The starting design is a 126-residue nanobody that sits against its target, RhuM from the Parcubacteria group, with all three CDR loops engaged.

Target sequence: MNKMKKNKIIIYQSSSGAIELRGDVKNETIWATQAQIAEAFDVNVRTINEHIKNIFKTDELLEKATIRKFRIVQSEGNRKIERDINHYNLDMILSVGYRVNSKKATLSLI

Starting nanobody: QVQLQESGGGLVQAGGSLRLSCAASGSTGILYGAGWYRQAPGKEREFVAGIFLFDFALYADSVKGRFTISRDNAKNTVYLQMNSLKPEDTAVYYCAVITGPRGGRGLSEAAKYDYWGQGTQVTVSS

The predicted pose of the binder on its target:
């Protein structure tokens, strides 16, 4: 793939710091890990995971259309470790957001 | 229930600029995204630009580089800055918003959007 056309980096300022999210213009979506969704909505990751499981169990969203793995490079001491981590698209982020923040109008327009 | 009011349209010469505003009011629903669509006479309504969670923005290829979408949460308003306008940009411009989950639809699909404004006319003369 052409590196000049990689996904756009989105910097979101949460209450606990900056989150780097993957913007995907070609597929019209954002990709985020469960940890990033949890931080963005200020809830624990266990709550996010439970909502995601329920959303798939009720067929609100299809898993194959919602999840994508991206390779993440982590430094551990003087070594680099590559891991494929599940990322969830904007449809999932919105569905979870509706469940955890449905009464917070402070997200008006976003 | 959300009401949307567009403003800022008008007549401008080619190469000029306009800034459209879309003010949201009414019930304090959750708004997950906002977009601009346009419709020229005799044509289908088409996606122009959208802004979504985390300020993620999308643009139609025909306006990329010339138009910029932005928002001001304190004023509950979305803006469309239109530069280097062309006669082909002449249309009624509509603001639309997403208030709830609508899985399986693209962000540029009109069916994704729950509420729509009345529209504002933009006319670009040569």
């Amino acid at each position: 793939m052409n590196k000049m056309k990689k996904n756009k980096i989105i910097i979101y300022q949460s209450s606990s710091g900056a989150i780097e999210l993957r913007g995907d213009v070609k597929n019209e979506t954002i990709w985020a890990t469960q940890a990033q969704i949890a931080e963005a909505f200020d809830v624990n990751v266990r709550t996010i995971n439970e909502h995601i499981k329920n959303i798939f169990k009720t067929d609100e969203l299809l898993e194959k259309a919602t999840i994508r793995k991206f390779r993440i490079v982590q430094s551990e001491g003087n070594r680099k470790i590559e891991r494929d981590i599940n990322h969830y698209n904007l449809d999932m982020i919105l569905s979870v957001g509706y469940r955890v923040n449905s009464k917070k109008a402070t997200l008006s327009l976003i | 229930q959300v009401q949307l009011q567009e403003s800022g349209g008008g007549l401008v010469q080619a190469g000029g600029s306009l800034r459209l505003s879309c003010a949201a009011s009414g019930s304090t629903g959750i708004l997950y995204g906002a977009g601009w669509y346009r419709q020229a006479p005799g044509k289908e309504r088409e996606f122009v630009a959208g802004i979504f969670l985390f300020d993620f923005a999308l643009y139609a290829d025909s306006v990329k580089g010339r138009f910029t979408i932005s928002r001001d949460n304190a004023k509950n308003t979305v803006y469309l800055q239109m530069n280097s306008l062309k006669p082909e940009d002449t249309a009624v411009y509509y603001c639309a918003v997403i208030t709830g989950p609508r899985g399986g639809r693209g962000l540029s699909e009109a069916a994704k959007y729950d509420y729509w404004g009345q529209g504002t006319q933009v006319t670009v003369s040569s």

Nothing here has been assayed: the structures and every effect on binding are a model's predictions. Numbering runs sequentially along each chain and follows no antibody scheme.

In CDR1, Leu31 lies along the target's C-terminal strand, and Tyr32 rests on a helix at target Leu94 and Tyr98. CDR2 presses Phe54 and Phe56 into a hydrophobic surface that includes target Ile10, Tyr12, Leu21 and Ile30. CDR3 reaches the target's acidic Glu28 and Asp91. Each step alters the best design so far, called the template.

## Leu107Phe

How would you describe the impact of Leu107Phe on binding? Positive, the prediction says. The CDR3 leucine touches target Glu28 and Leu90. Phenylalanine keeps the backbone hydrogen bond to Glu28 and lies across Leu90, Asp91 and Leu94, so its flat ring probably covers this helix better. The change joins the template.

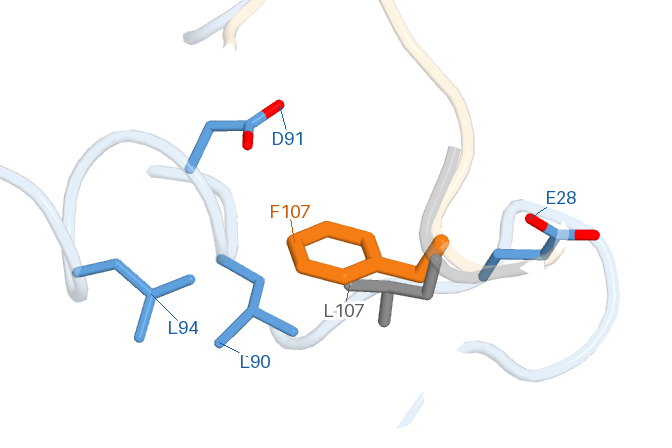
Leu107Phe, with the old side chain in gray, the new one in orange, and target Glu28, Leu90, Asp91 and Leu94 in blue. Each close-up shows one of several predicted models, with close polar atoms joined by dashes; the text goes by what most predictions agree on, which may be fewer bonds.

## Gly33Glu

What happens to binding if we go with Gly33Glu? It is predicted to get much weaker. The CDR1 glycine has no lasting target contact, and with glutamate the nanobody cannot be placed reliably. Added bulk or charge may be responsible, but the contacts cannot tell us.

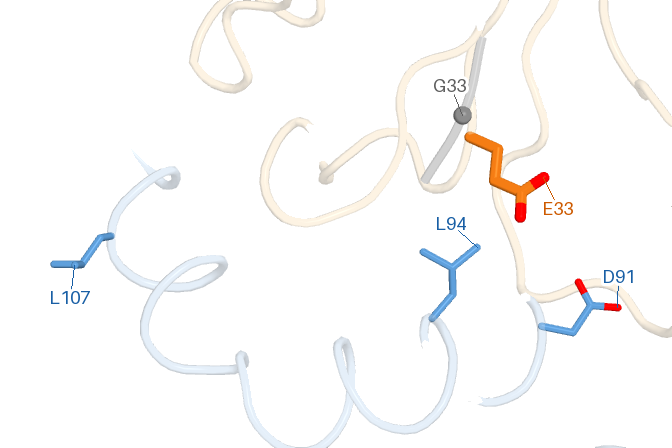
Gly33Glu, shown with target Asp91, Leu94 and Leu107.

## Ser108Asp

Is Ser108Asp likely to strengthen binding? No, it is expected to weaken it greatly. The CDR3 serine hydrogen-bonds to target Glu28 through both backbone and side chain, while aspartate keeps only the backbone bond. The nanobody shifts, and its Tyr32 loses target Tyr98. Repulsion between neighboring carboxylates is a plausible cause.

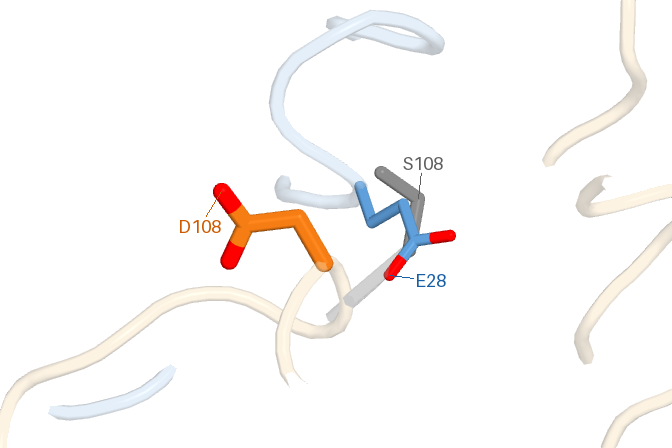
Ser108Asp with target Glu28, the old binder overlaid on the new pose.

## Leu31Ile

Is Leu31Ile a help, a hindrance, or neither? Neither, as modelled. In the template, this CDR1 leucine touches target Leu109. Isoleucine adds target Leu107 and backbone hydrogen bonds to target Ser108 and Ile110. The contacts don't explain why this brings no gain, and leucine stays.

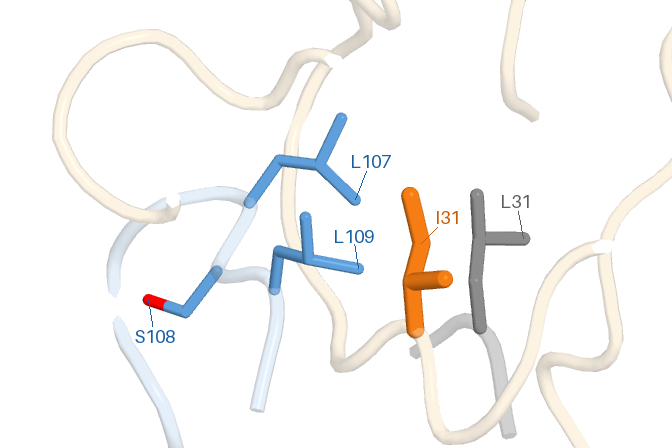
Leu31Ile beside target Leu107, Ser108 and Leu109.

## Lys112His

What is the impact of Lys112His? Strongly negative for predicted binding. The CDR3 lysine forms a salt bridge with target Asp91, whereas histidine makes no stable contact. It is probably too short, and too seldom charged, to take over.

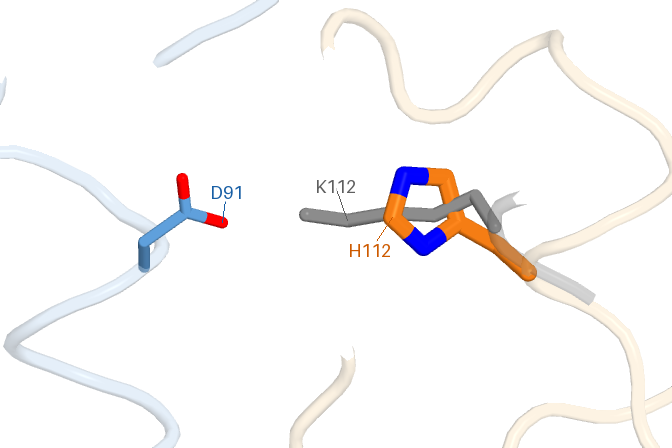
Lys112His, shown with target Asp91.

## Phe107Trp

What happens with Phe107Trp? Computed binding is roughly unchanged. Tryptophan keeps phenylalanine's contacts and adds a hydrogen bond to target Asp91, but binder Tyr32 loses its bond to the backbone of target Tyr98. Gains and losses may cancel, and the template keeps phenylalanine.

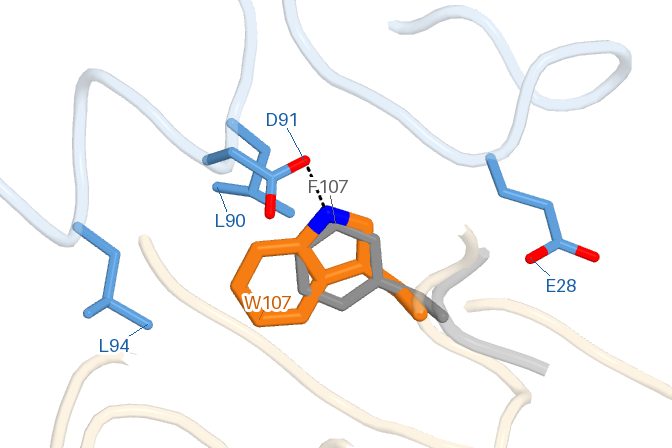
Phe107Trp among target Glu28, Leu90, Asp91 and Leu94.

## Phe107Val

Is Phe107Val likely to tighten binding? No, the model predicts a large loss. Valine touches target Glu28 and Leu90 but gives up Asp91, Leu94 and the backbone bond to Glu28. A short, branched side chain seems unable to span the site.

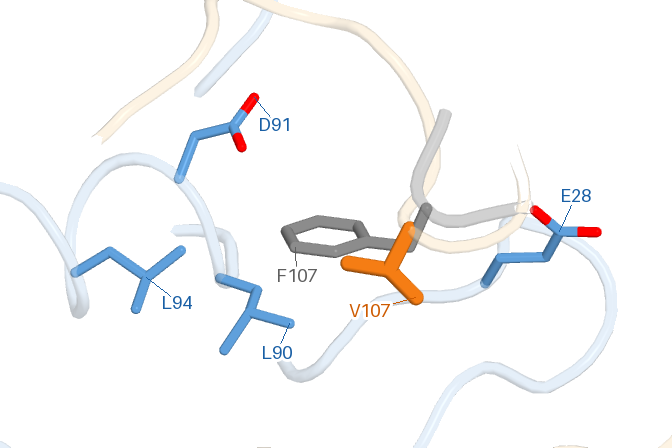
Phe107Val with target Glu28, Leu90, Asp91 and Leu94.

## Phe54Leu

What's the verdict on Phe54Leu? A help, by prediction. Like phenylalanine, leucine at this CDR2 position touches target Tyr12, Leu21 and Ile93, but it exchanges target Ala40 for Ile30. A smaller, more adaptable hydrophobic group may settle better here. The template now carries Leu107Phe + Phe54Leu.

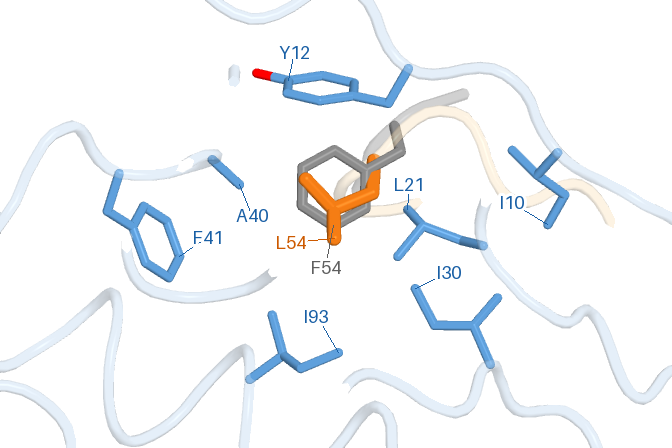
Phe54Leu among target Tyr12, Leu21, Ile30, Ala40 and Ile93.

## Leu54Trp

How does Leu54Trp affect binding? Negatively, in the model. Tryptophan keeps all of leucine's partners and regains target Ala40, yet nearby binder Phe56 loses target Leu90. Both aromatics trail leucine, suggesting that fit matters more here than size.

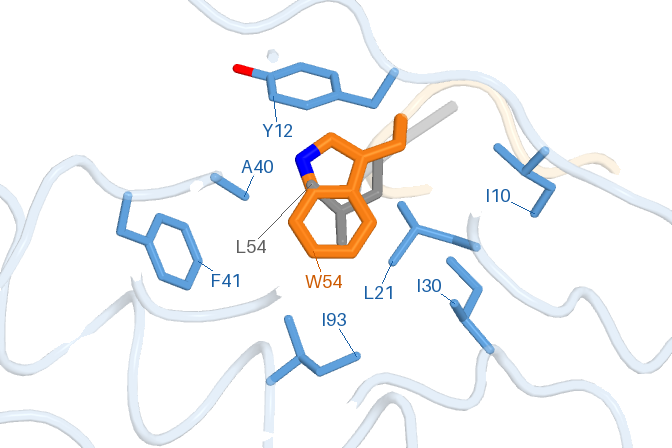
Leu54Trp among target Tyr12, Leu21, Ile30, Ala40 and Ile93.

## Tyr32Ala

What if we go with Tyr32Ala? Predicted binding gets weaker. The CDR1 tyrosine now touches target Leu94, Gly97, Tyr98 and Ile110, and alanine keeps only Leu94. Binder Gly29 also loses its backbone bond to target Ser108. The ring probably both covers the helix and supports its own loop.

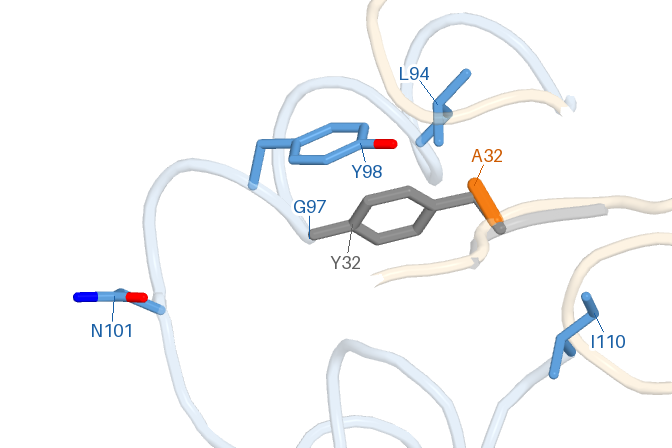
Tyr32Ala with target Leu94, Gly97, Tyr98 and Ile110.

## Phe56Ile

Should Phe56Ile strengthen binding? No, a steep drop is predicted. This CDR2 ring reaches target Ile10, Val25, Glu28, Thr29, Ile30 and Leu90. With isoleucine no dependable arrangement emerges, which suggests that the ring is an anchor and that hydrophobicity alone cannot replace it.

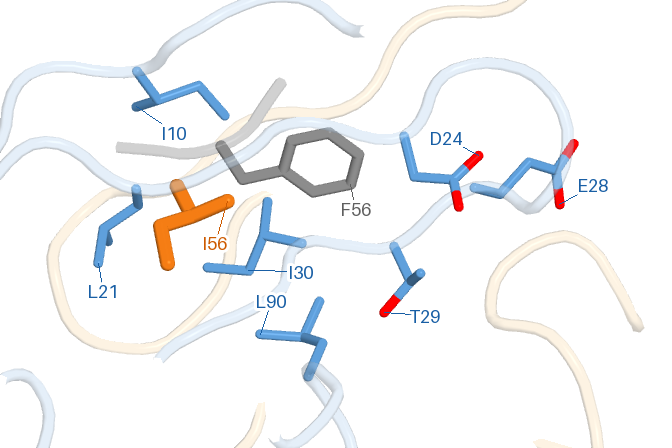
Phe56Ile, shown with target Ile10, Glu28, Thr29, Ile30 and Leu90.

## Ile30Gly

Does Ile30Gly help, hinder, or do neither? It helps predicted binding. The CDR1 isoleucine leans on target Asn101, Lys104 and Ile110, while glycine only grazes target Thr106, Ser108 and Leu109. Next door, binder Leu31 gains a backbone bond to target Leu107, as binder Gly29 loses one to target Ser108. Glycine's flexibility may let the loop align better with the target strand. The change is carried forward.

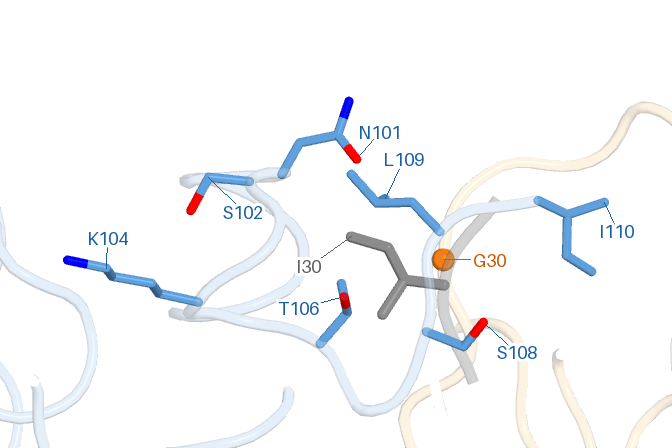
Ile30Gly with target Asn101, Lys104, Thr106, Ser108, Leu109 and Ile110.

## Phe107Trp on the current template

What impact does Phe107Trp have now? A negative one, as computed. Tryptophan still covers target Leu90, Asp91 and Leu94, but it loses the backbone bond to Glu28 and this time makes no hydrogen bond to Asp91. A change's effect apparently depends on the rest of the design.

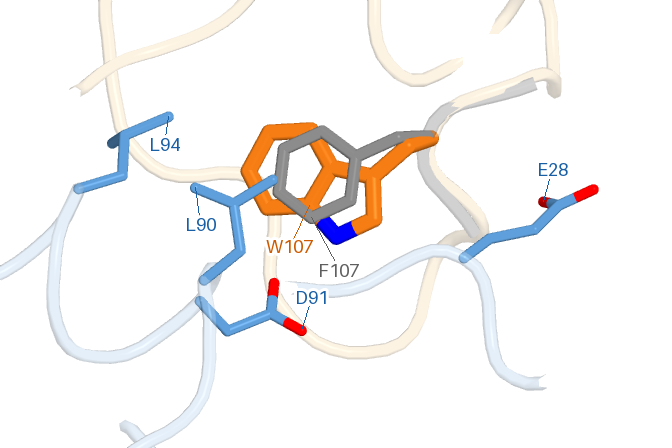
Phe107Trp beside target Glu28, Leu90, Asp91 and Leu94.

## Phe52Tyr

What does Phe52Tyr do to binding? The model has it weakening. Either ring at this CDR2 position touches target Leu90, so the contacts offer no explanation. Burying a hydroxyl without a partner is one possibility.

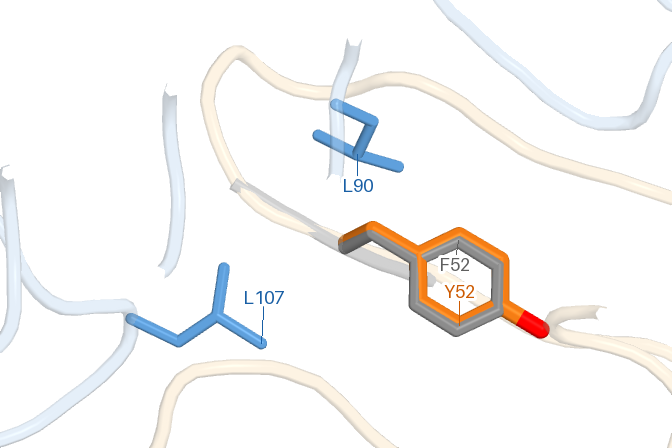
Phe52Tyr with target Leu90 and Leu107.

## Tyr32Met

Is Tyr32Met likely to improve binding? No, it is predicted to be far weaker. Methionine keeps target Leu94, Gly97 and Tyr98 but misses Thr106, and binder Leu31 loses its backbone bonds to target Leu107 and Ser108. As with alanine, removing the ring seems to loosen CDR1 from the strand.

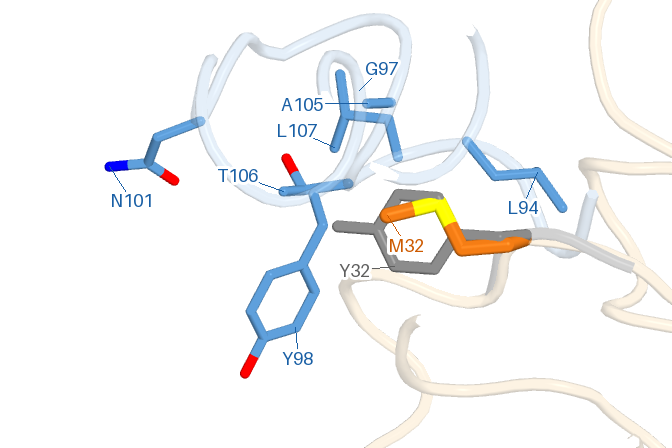
Tyr32Met with target Leu94, Gly97, Tyr98 and Thr106.

## Gly103Leu

Help, hindrance or neither for Gly103Leu? A major hindrance, by prediction. The CDR3 glycine just brushes target Leu61 and Asp91. Leucine settles against target Glu60 and Leu61, but binder Leu31 loses its hold on target Ser108 and Ile110. The new bulk may nudge CDR1 out of place.

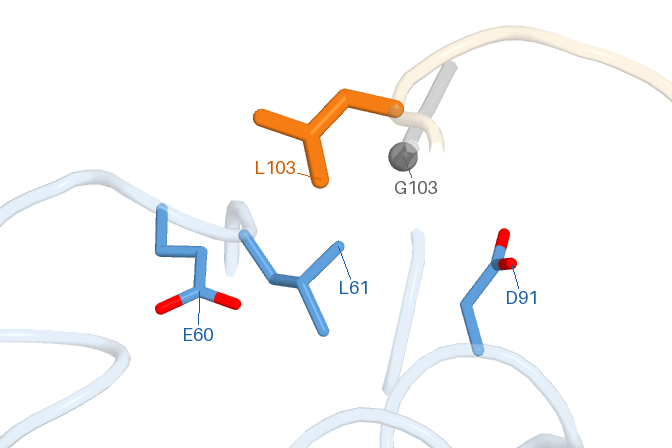
Gly103Leu with target Glu60, Leu61 and Asp91.

## Leu58Phe

How would you describe the effect of Leu58Phe? Sharply negative for modelled binding. The CDR2 leucine sits on target Val25 and Glu28, whereas phenylalanine moves to target Ile10 and Ile30. The nanobody repositions, and its Tyr32 loses target Gly97 and Thr106. The ring may be competing for space that binder Phe56 already fills.

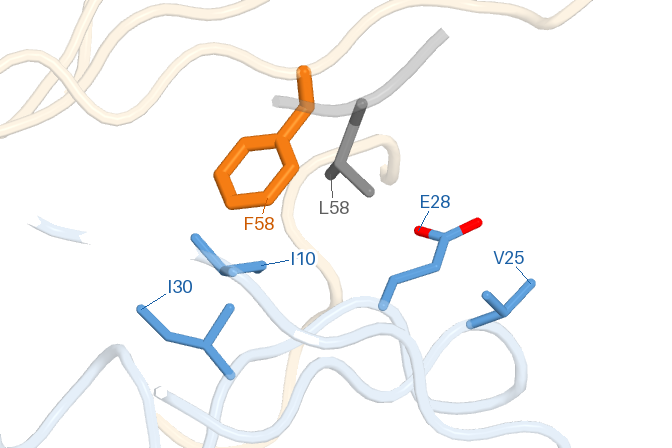
Leu58Phe with target Ile10, Val25, Glu28 and Ile30.

## What RhuM wants from a binder

The best design is Leu107Phe + Phe54Leu + Ile30Gly. It is predicted to bind far better than the start, with a confidently modelled interface.

Final sequence: QVQLQESGGGLVQAGGSLRLSCAASGSTGGLYGAGWYRQAPGKEREFVAGIFLLDFALYADSVKGRFTISRDNAKNTVYLQMNSLKPEDTAVYYCAVITGPRGGRGFSEAAKYDYWGQGTQVTVSS

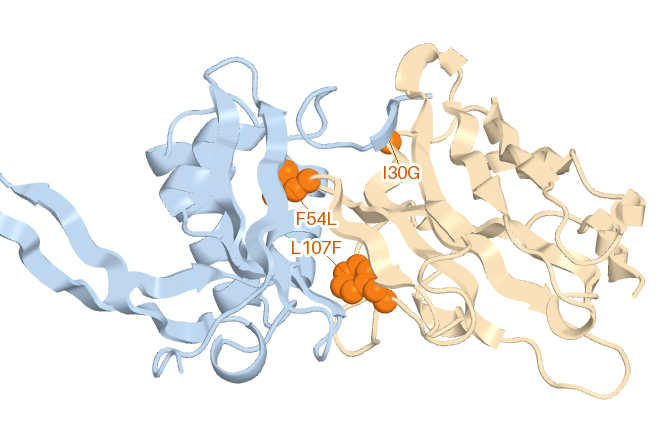
The whole final complex, with the target in pale blue, the binder in pale orange, and the side chains that differ from the start as orange spheres.

The predictions favor a closely fitted hydrophobic CDR2: Phe56 as the apparent anchor, Phe52 without a hydroxyl, and leucine over aromatics at binder positions 54 and 58.

In CDR3 they favor Phe107 across the target helix, where valine does far worse and tryptophan is neutral at best. The target's acids call for complementary partners, binder Ser108 for Glu28 and binder Lys112 for Asp91.

In CDR1 they favor tyrosine at 32 and glycine at 30, with the Leu31 backbone paired to the target's C-terminal strand. They argue against acidic side chains at binder positions 33 and 108, against leucine in place of binder Gly103, and against assuming that extra contacts make a better design.